Nanobody edits against a Luteolibacter VapC toxin

The nanobody covered a largely helical surface, with adjoining loops, on a type II toxin-antitoxin system VapC family toxin from Luteolibacter sp. All structures, and all verdicts on whether an edit strengthened, weakened or preserved binding, came from computation rather than measurement.

Target sequence: MKYALDTSVVIRLLVGDPLDLAEIALEKIRILNESGCYLWVSDLVVSEAYFALQHHYKISKLEALKALRVFLEAGTILSSGHAAVVLAKGNLASSKPGFVDLLIHSAAIEAQSQLLTCEKSAGKLADVVVLSVK

Starting nanobody: QVQLQESGGGLVQAGGSLRLSCAVSGSVLAIFRMDWYRQAPGKQRELVASLSSVSYTKYADSVKGRFTITRDNAKNTVYLQMNSLKPEDTAVYYCHAVLQPSGSNSFGDKYWGQGTQVTVSS

Predicted complex (target, then binder):
Amino acid sequence: MKYALDTSVVIRLLVGDPLDLAEIALEKIRILNESGCYLWVSDLVVSEAYFALQHHYKISKLEALKALRVFLEAGTILSSGHAAVVLAKGNLASSKPGFVDLLIHSAAIEAQSQLLTCEKSAGKLADVVVLSVK
Amino acid sequence: QVQLQESGGGLVQAGGSLRLSCAVSGSVLAIFRMDWYRQAPGKQRELVASLSSVSYTKYADSVKGRFTITRDNAKNTVYLQMNSLKPEDTAVYYCHAVLQPSGSNSFGDKYWGQGTQVTVSS
């Protein structure tokens, strides 16, 4: 059986609050994993968690990226998209373009496409056309 | 084998300070949460402080502003700095962890230390 985690479950597992709901989520994941179920998250969920950690929980960008990287590297919950590969790169907290921009670029490359962007910093990436004023 | 070892407990006068340490030994793939619990005689074990993998902290109302949970990732060690101690803080303090050992297919197993006594005299 396959189960996708939504953002609320990912947040409970990473934040641990409220404690009772976090414990319910943890126990469910443990049972499903022991049963040999496929557990996965999409890039959409990882992106949403990334922003929620920073904006709702006031977690630094560095700590949010580190926790998401460790979460996916543990191997129990698999990345269905590009998040695990992108998170494995160094210096994401200080990088331009940032994490979500790199996910968008990875999706364009997978689709064998050029990426149109207004972000000047993305111009150093392969297959990018930067739109700018003069 | 993963084990938790507390240290730093003892006898202290009211208003004093102690720092508890909890070292995680063994090979660990991921640590999802580190907690301090305490249990006073005749009472249920209660959460004192919690530190998640994203560095989110939570404190019991009775210790907020006086206790601080921190960690040293290089040593896989978590600390509880206890300031302005009161006699009602007297308890056995337990380290608790939610983690995944290396080589384990178990997600987020729970581990307890043996506890360390903190006694606050008036």
């Amino acid at each position: 059986m396959k189960y996708a985690l939504d953002t609320s479950v990912v947040i409970r597992l990473l934040v641990g609050d409220p404690l009772d709901l976090a414990e319910i989520a943890l126990e469910k994941i443990r049972i499903l994993n022991e049963s040999g179920c496929y557990l996965w998250v999409s890039d959409l969920v990882v992106s949403e968690a990334y922003f929620a950690l920073q904006h709702h929980y006031k977690i630094s960008k560095l700590e949010a990226l580190k926790a998401l990287r460790v979460f996916l590297e543990a191997g129990t919950i698999l990345s269905s998209g590009h998040a695990a590969v992108v998170l494995a790169k160094g210096n994401l907290a200080s990088s331009k373009p940032g994490f979500v921009d790199l996910l968008i670029h990875s999706a364009a490359i997978e689709a064998q496409s050029q990426l149109l962007t207004c972000e000047k910093s993305a111009g150093k990436l392969a297959d990018v056309v930067v739109l700018s004023v003069k | 084998q993963v084990q938790l070892q507390e240290s730093g407990g003892g006898l202290v006068q009211a208003g004093g300070s102690l720092r508890l340490s909890c070292a995680v030994s063994g090979s660990v793939l991921a640590i999802f949460r580190m907690d301090w619990y305490r249990q006073a005689p005749g009472k249920q074990r209660e959460l004192v402080a919690s530190l998640s993998s994203v560095s989110y902290t939570k404190y019991a109302d009775s210790v907020k502003g006086r206790f601080t949970i921190t960690r040293d990732n290089a040593k896989n060690t978590v600390y509880l700095q206890m300031n302005s101690l009161k006699p009602e803080d007297t308890a056995v303090y337990y380290c608790h962890a939610v983690l995944q050992p290396s080589g384990s297919n178990s997600f987020g197993d729970k581990y307890w230390g043996q506890g360390t006594q903190v006694t606050v005299s008036s």

Numbering ran sequentially along each chain, not by an antibody scheme. Each step edited the reference, meaning the best nanobody so far, and was compared with it.

Step 1. The edits were p.Lys58Gln in CDR2 and p.Lys110Arg in CDR3. The two lysines had formed salt bridges with target Asp17 and Glu23, respectively. Predicted affinity rose, and the pair entered the reference. Gln58 still lay against Asp17 but exchanged its salt bridge for a hydrogen bond to the target's Gly16 backbone, while Arg110 kept the bridge to Glu23. A neutral amide apparently suited this loop, though neither edit could be credited alone.

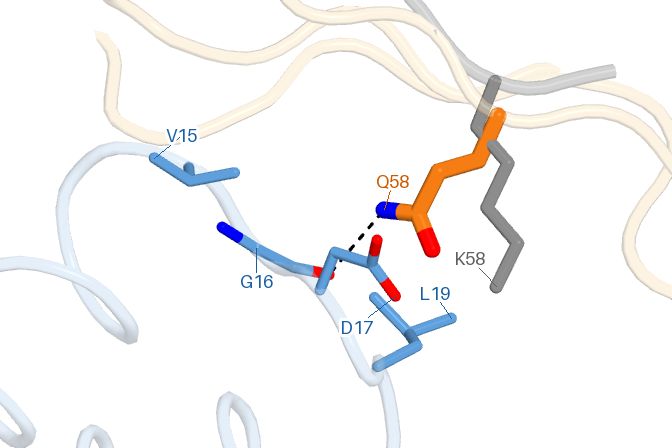
The p.Lys58Gln edit beside target Gly16 and Asp17, with the old side chain gray, the new one orange and target residues blue. Only one of the repeated predictions is pictured each time, with dashes for its possible hydrogen bonds; the discussion ignores those that don't recur across predictions.

Step 2. This step combined p.Phe32Asn in CDR1 with p.Tyr56Leu in CDR2. Phe32 had rested on target Leu13 and Phe71; Tyr56 had lain against target Val15, Asp17 and Tyr57, hydrogen-bonding to the aspartate. Predicted affinity fell sharply, and both edits were dropped. Asn32 found no stable partner, and Leu56, lacking a hydroxyl, retained only Val15 and Tyr57. Losing either aromatic side chain could have been responsible.

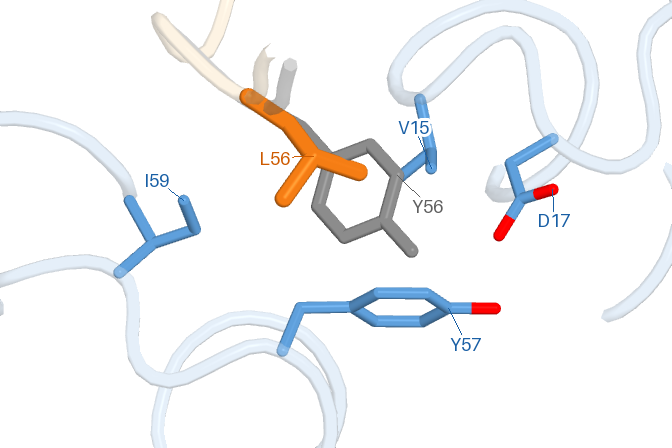
The p.Tyr56Leu edit with target Val15, Asp17 and Tyr57.

Step 3. Here p.Ser53Ala in CDR2 accompanied p.Asn105Gly and p.Gly108Asp in CDR3. Ser53 had hydrogen-bonded to the target's Leu14 backbone, Asn105 had no lasting contact, and Gly108 only brushed target Leu26. The edits raised predicted affinity and were all kept. Ala53 bonded backbone to backbone with Leu14 and also packed against it. Gly105 grazed target Asn33 and Glu34, and Asp108 had no consistent partner. Alanine's nonpolar fit may have helped, but its share was not isolated.

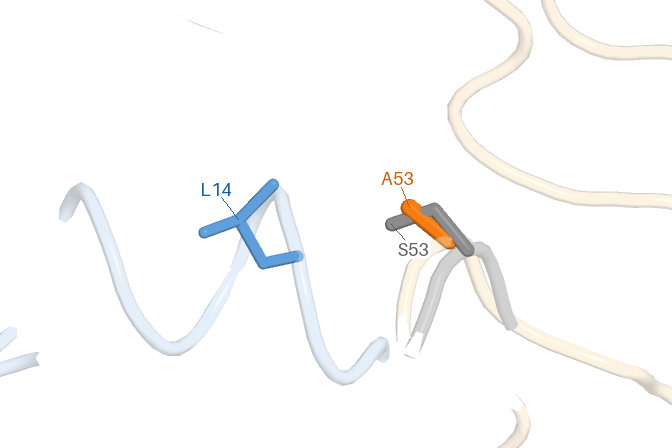
The p.Ser53Ala edit next to target Leu14.

Step 4. The single edit p.Ala30Ile replaced a CDR1 alanine that had scarcely reached target Val70 and Ala74. Predicted affinity rose, making this the new reference. Ile30 packed against both residues and target Phe71, so the larger, branched side chain probably covered a hydrophobic helix face that a methyl group had left exposed. In this model the binder's Asp108 also formed a salt bridge with target Arg30.

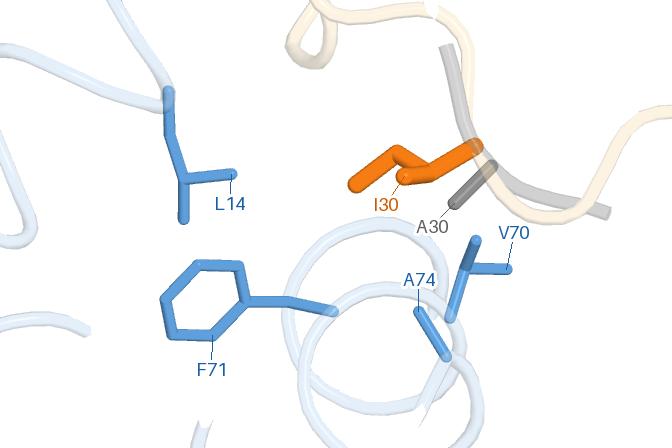
The p.Ala30Ile edit with target Val70, Phe71 and Ala74.

Step 5. The edits p.Ser55Asn in CDR2 and p.Val98Tyr in CDR3 altered marginal contacts: Ser55 had skimmed target Glu63, and Val98 target Glu23 and Leu26. Predicted affinity fell, so the reference stood. Asn55 remained marginal, whereas Tyr98 packed on Glu23 and Leu26 and hydrogen-bonded to the glutamate. However, the binder's Asp108 lost its bridge to target Arg30. The ring may have disturbed its neighbors, but the contacts gave no clear explanation.

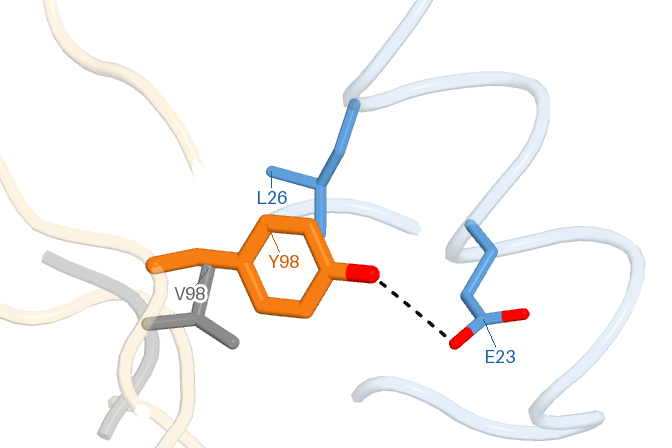
The p.Val98Tyr edit beside target Glu23 and Leu26.

Step 6. This step made p.Ser52Thr, p.Val54Ile and p.Phe107Met. In CDR2, Ser52 had hydrogen-bonded to the target backbone at Leu14 and Val15, and Val54 had nestled among target Leu14, Val15, Leu53, Ile59 and Ala67. In CDR3, Phe107 had contacted target Leu13, Leu26, Ile29, Arg30 and Thr76. A steep fall in predicted affinity ruled the set out. The variant could not be placed reliably on the target, leaving its contacts unknown. Though chemically conservative, the edits may together have upset closely fitted sites.

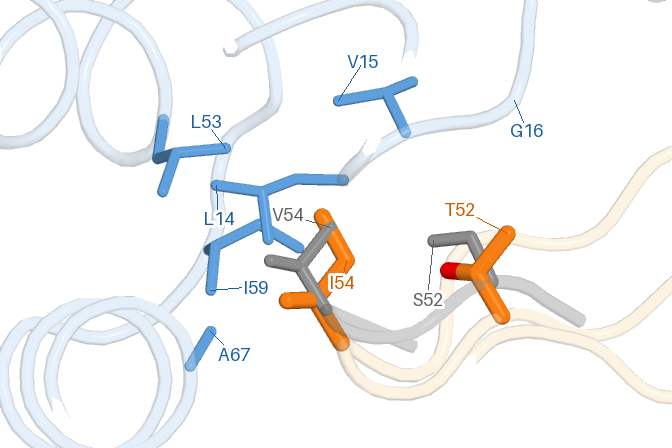
The p.Val54Ile and p.Ser52Thr edits near target Leu14, Val15, Leu53 and Ile59.

Step 7. On its own, p.Ser52Ile replaced the serine that had packed on target Val15 and bonded to the backbone there and at Leu14. Predicted affinity fell heavily, and the edit was discarded. No dependable binding geometry emerged. Isoleucine is bulkier and has no hydroxyl, which suggested that this position needed a small polar side chain close to the target's main chain.

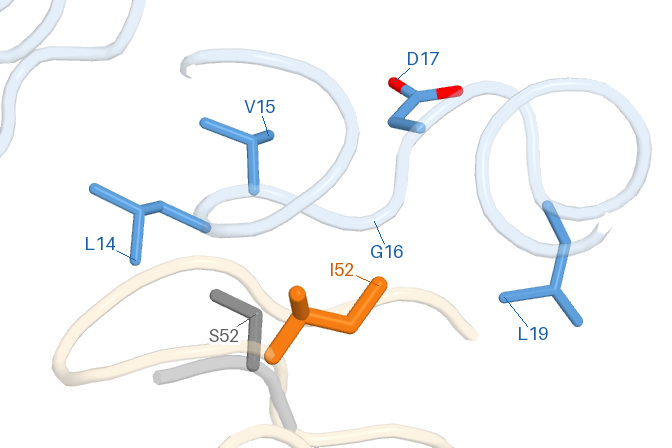
The p.Ser52Ile variant laid onto the earlier design's pose, near target Leu14, Val15 and Gly16.

Step 8. The edits were p.Ser55Gly, p.Leu99Ile and p.Phe107Ile. Ser55 had been at the fringe of target Glu63, Leu99 in CDR3 had no regular contact, and Phe107 had spanned the patch around target Leu13, Leu26 and Ile29. Predicted affinity went down, and none was retained. Gly55 only grazed target Ile59, and Ile99 remained unengaged. Ile107 held just Leu26 and Thr76 on the target, while the binder's Arg33 lost its bridge to target Glu23. Reduced coverage without the ring was a plausible cause.

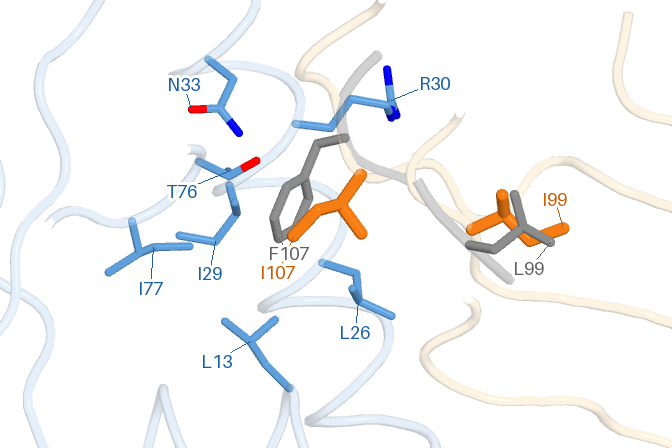
The p.Phe107Ile and p.Leu99Ile edits with target Leu13, Leu26, Ile29 and Thr76.

Step 9. This variant carried p.Val54Arg, p.Gly105Gln and p.Asp108Ile. Val54 had occupied its hydrophobic pocket, Gly105 had bonded through its backbone to target Asn33, and Asp108 had lain on target Leu26 and Arg30, pairing with the latter's charge. Predicted affinity fell a long way, leaving the reference unchanged. Arg54 touched target Val15 and Ile59 but lost Leu14, Leu53 and Ala67. Gln105 preserved the backbone bond, and Ile108 kept the packing without the salt bridge. A long, charged side chain at the nonpolar pocket was the likeliest problem.

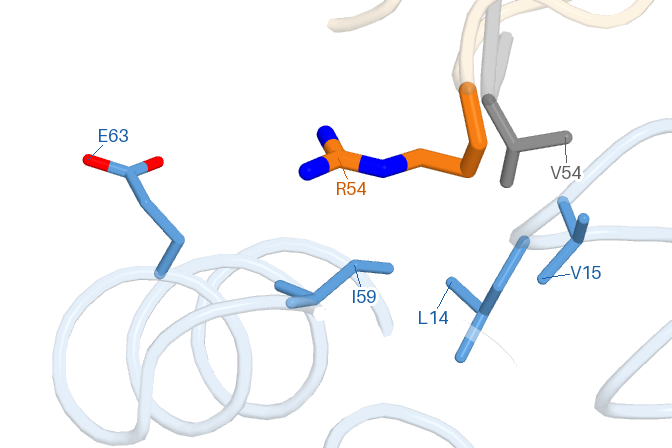
The p.Val54Arg edit with target Leu14, Val15 and Ile59, the old binder laid onto the new pose.

Step 10. The lone edit p.Ser52Arg changed the serine bonded to the target's Leu14 and Val15 backbone. The result was a large fall in predicted affinity, and serine stayed. Arg52 packed and hydrogen-bonded at target Val15 and Gly16, but the Leu14 bond disappeared, and the binder's Gln58 lost hold of Gly16 and Asp17. As with isoleucine, size seemed to be the obstacle, and hydrogen bonding did not compensate.

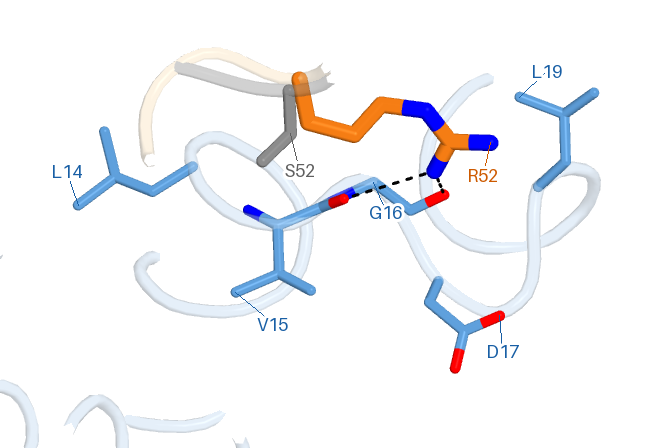
The p.Ser52Arg edit beside target Leu14, Val15, Gly16 and Asp17.

Step 11. The edit p.Asp108Met replaced the aspartate that had contacted target Leu26 and formed a salt bridge with target Arg30. Predicted affinity held about level, and the reference was retained. Met108 packed against both residues without a charge. The bridge thus appeared dispensable, or replaceable by packing, and its loss alone was unlikely to explain steps 5 and 9.

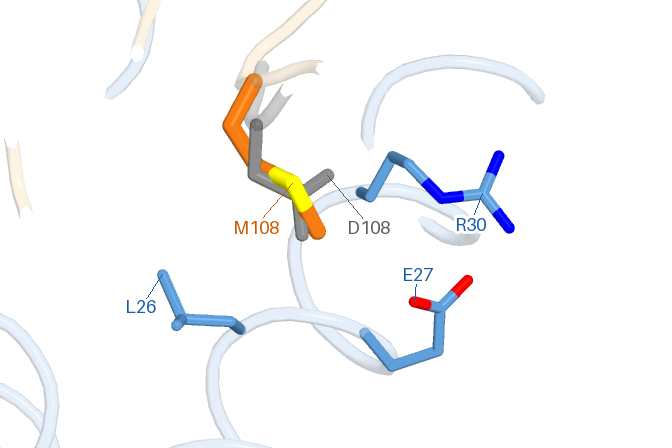
The p.Asp108Met edit with target Leu26 and Arg30.

Step 12. Here p.Ser55Asn was made alone, at the serine that had lightly touched target Glu63. There was little change in predicted affinity, and the edit was not adopted. Asn55 hydrogen-bonded to Glu63, but a bond at the rim, competing with water, may have been worth little. This pointed to p.Val98Tyr, alone or in combination, as the liability in step 5.

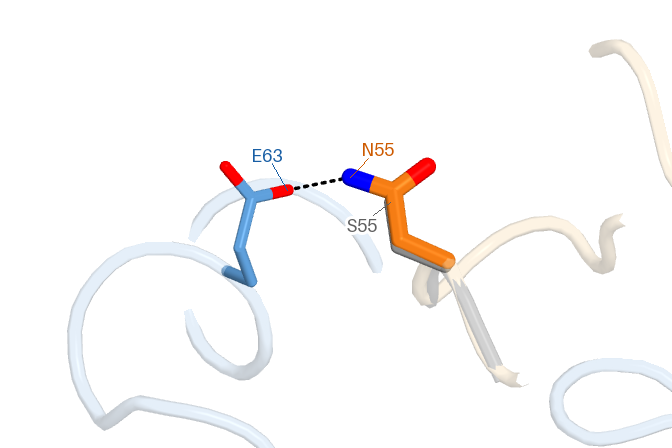
The p.Ser55Asn edit next to target Glu63.

Step 13. The edits were p.Leu29Tyr, p.Ile30Leu and p.Val54Leu. In CDR1, Leu29 had leaned on target Ala74, and Ile30 on target Val70, Phe71 and Ala74; Val54 had sat in its pocket, backbone-bonded to target Leu14. Predicted affinity fell markedly, and the set was rejected. The binder shifted: Tyr29 barely reached Val70, Leu30 disengaged, and Leu54 retained only target Leu14, Ile59 and Ala67. The binder's Ser52 also lost its bonds to the target backbone. Shape seemed to matter beyond hydrophobicity, although no single edit could be blamed.

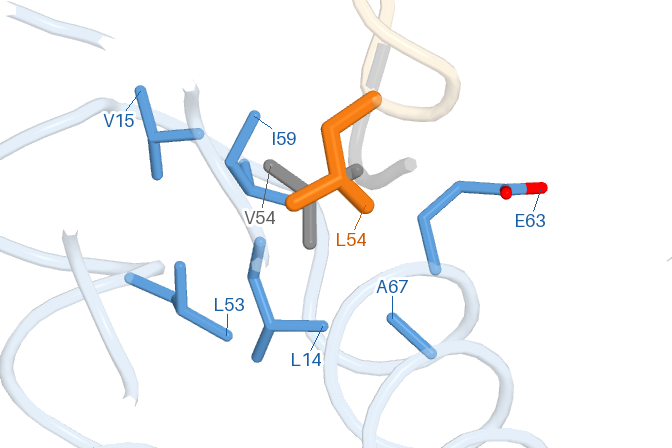
The p.Val54Leu edit among target Leu14, Val15, Leu53, Ile59 and Ala67.

Step 14. This step paired p.Leu29Gly with p.Phe107Asn, replacing the leucine on target Ala74 and the ring on the patch around target Leu26. The pair lowered predicted affinity greatly and was not carried forward. Neither new residue made a stable contact, and the binder's Ala53 came away from target Leu14. A small polar amide probably could not substitute for the ring, though glycine may also have loosened CDR1.

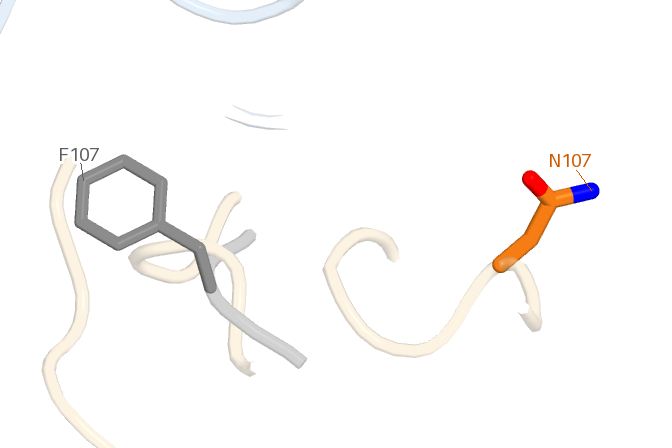
The p.Phe107Asn edit, with the old binder laid onto the new pose and no target residue near enough to draw.

Step 15. The edit p.Leu29Lys changed the leucine resting on target Ala74. Predicted affinity was essentially unchanged, so leucine remained. Lys29 packed on the same alanine, presumably through its aliphatic stem. Unlike tyrosine and glycine, both tried only alongside other edits, it preserved that contact.

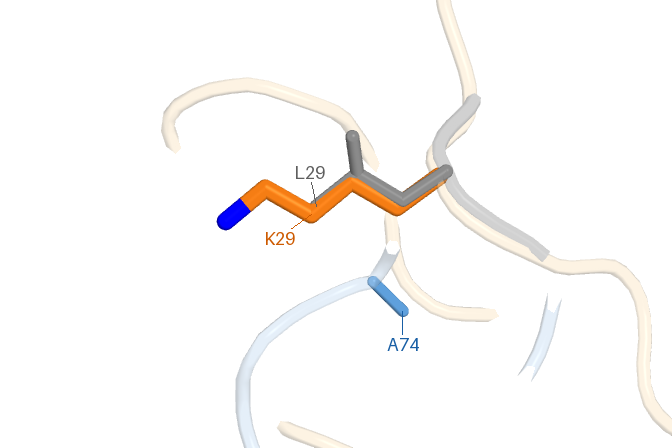
The p.Leu29Lys edit beside target Ala74.

Step 16. The edit p.Gln58Asn shortened the amide that had bonded to the target's Gly16 backbone and lain against Asp17. Predicted affinity stayed about the same, and glutamine was kept. Asn58 hydrogen-bonded to Asp17 instead, while the binder's Tyr56 lost its own bond to that residue. The rearranged bonds seemed roughly equivalent.

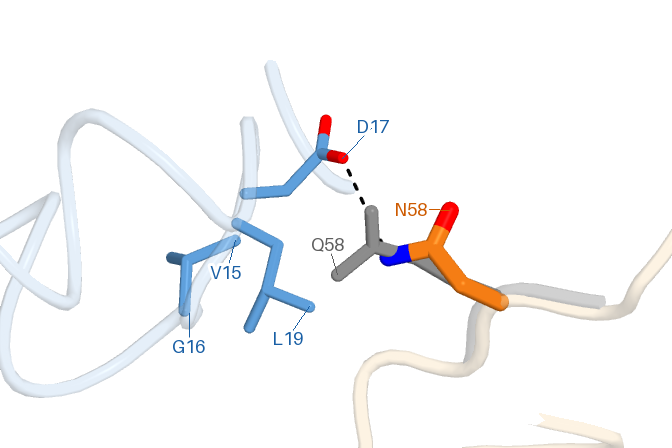
The p.Gln58Asn edit with target Gly16 and Asp17.

Step 17. The edits were p.Ile30Thr, p.Arg33Lys and p.Ser52Arg. Ile30 had covered target Val70, Phe71 and Ala74; Arg33 in CDR1 had touched target Leu19 and formed a salt bridge with Glu23; Ser52 had gripped the target backbone. Predicted affinity fell steeply, and the reference stood. No trustworthy complex was obtained. Arg52 had been very costly alone and could have sufficed, leaving the other edits' effects unresolved.

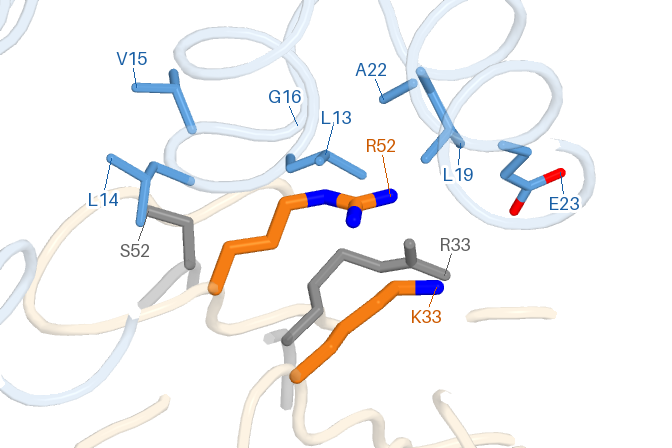
The p.Ser52Arg and p.Arg33Lys edits near target Leu14, Val15, Leu19 and Glu23.

The best design was the reference from step 4, carrying p.Ala30Ile, p.Ser53Ala, p.Lys58Gln, p.Asn105Gly, p.Gly108Asp and p.Lys110Arg. Its interface was confidently modelled, and its predicted affinity was far above that of the starting nanobody.

Final nanobody: QVQLQESGGGLVQAGGSLRLSCAVSGSVLIIFRMDWYRQAPGKQRELVASLSAVSYTQYADSVKGRFTITRDNAKNTVYLQMNSLKPEDTAVYYCHAVLQPSGSGSFDDRYWGQGTQVTVSS

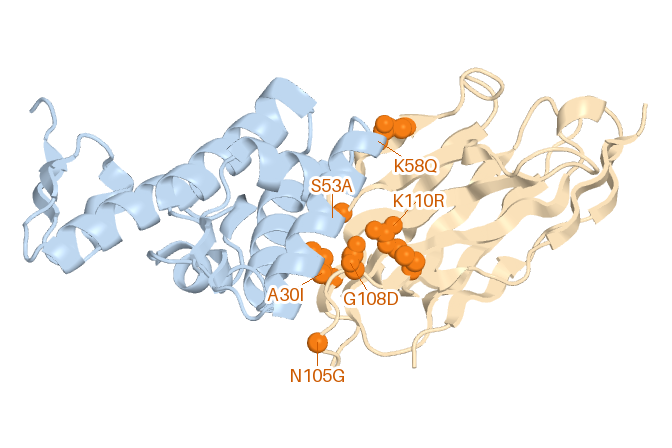
The whole final complex, with the target pale blue, the binder pale orange and side chains that differ from the start as orange spheres.

The predictions favored a close CDR2 fit around target Leu14 to Asp17, with small, polar Ser52 against the backbone, and hydrophobic Ile30 on target Val70, Phe71 and Ala74. Single edits supported both preferences. Combined edits suggested keeping compact Val54 in its pocket, aromatic side chains at binder positions 32 and 56, and Phe107 across the target's Leu26 patch. The binder's Arg33 and Arg110 supplied positive charge opposite target Glu23.

Binder positions 29, 55, 58 and 108 each tolerated a substitution without predicted gain. The predictions argued most clearly against enlarging Ser52 and, less directly, against bulk or charge at binder position 54, tyrosine at 98, and loss of the ring at 107.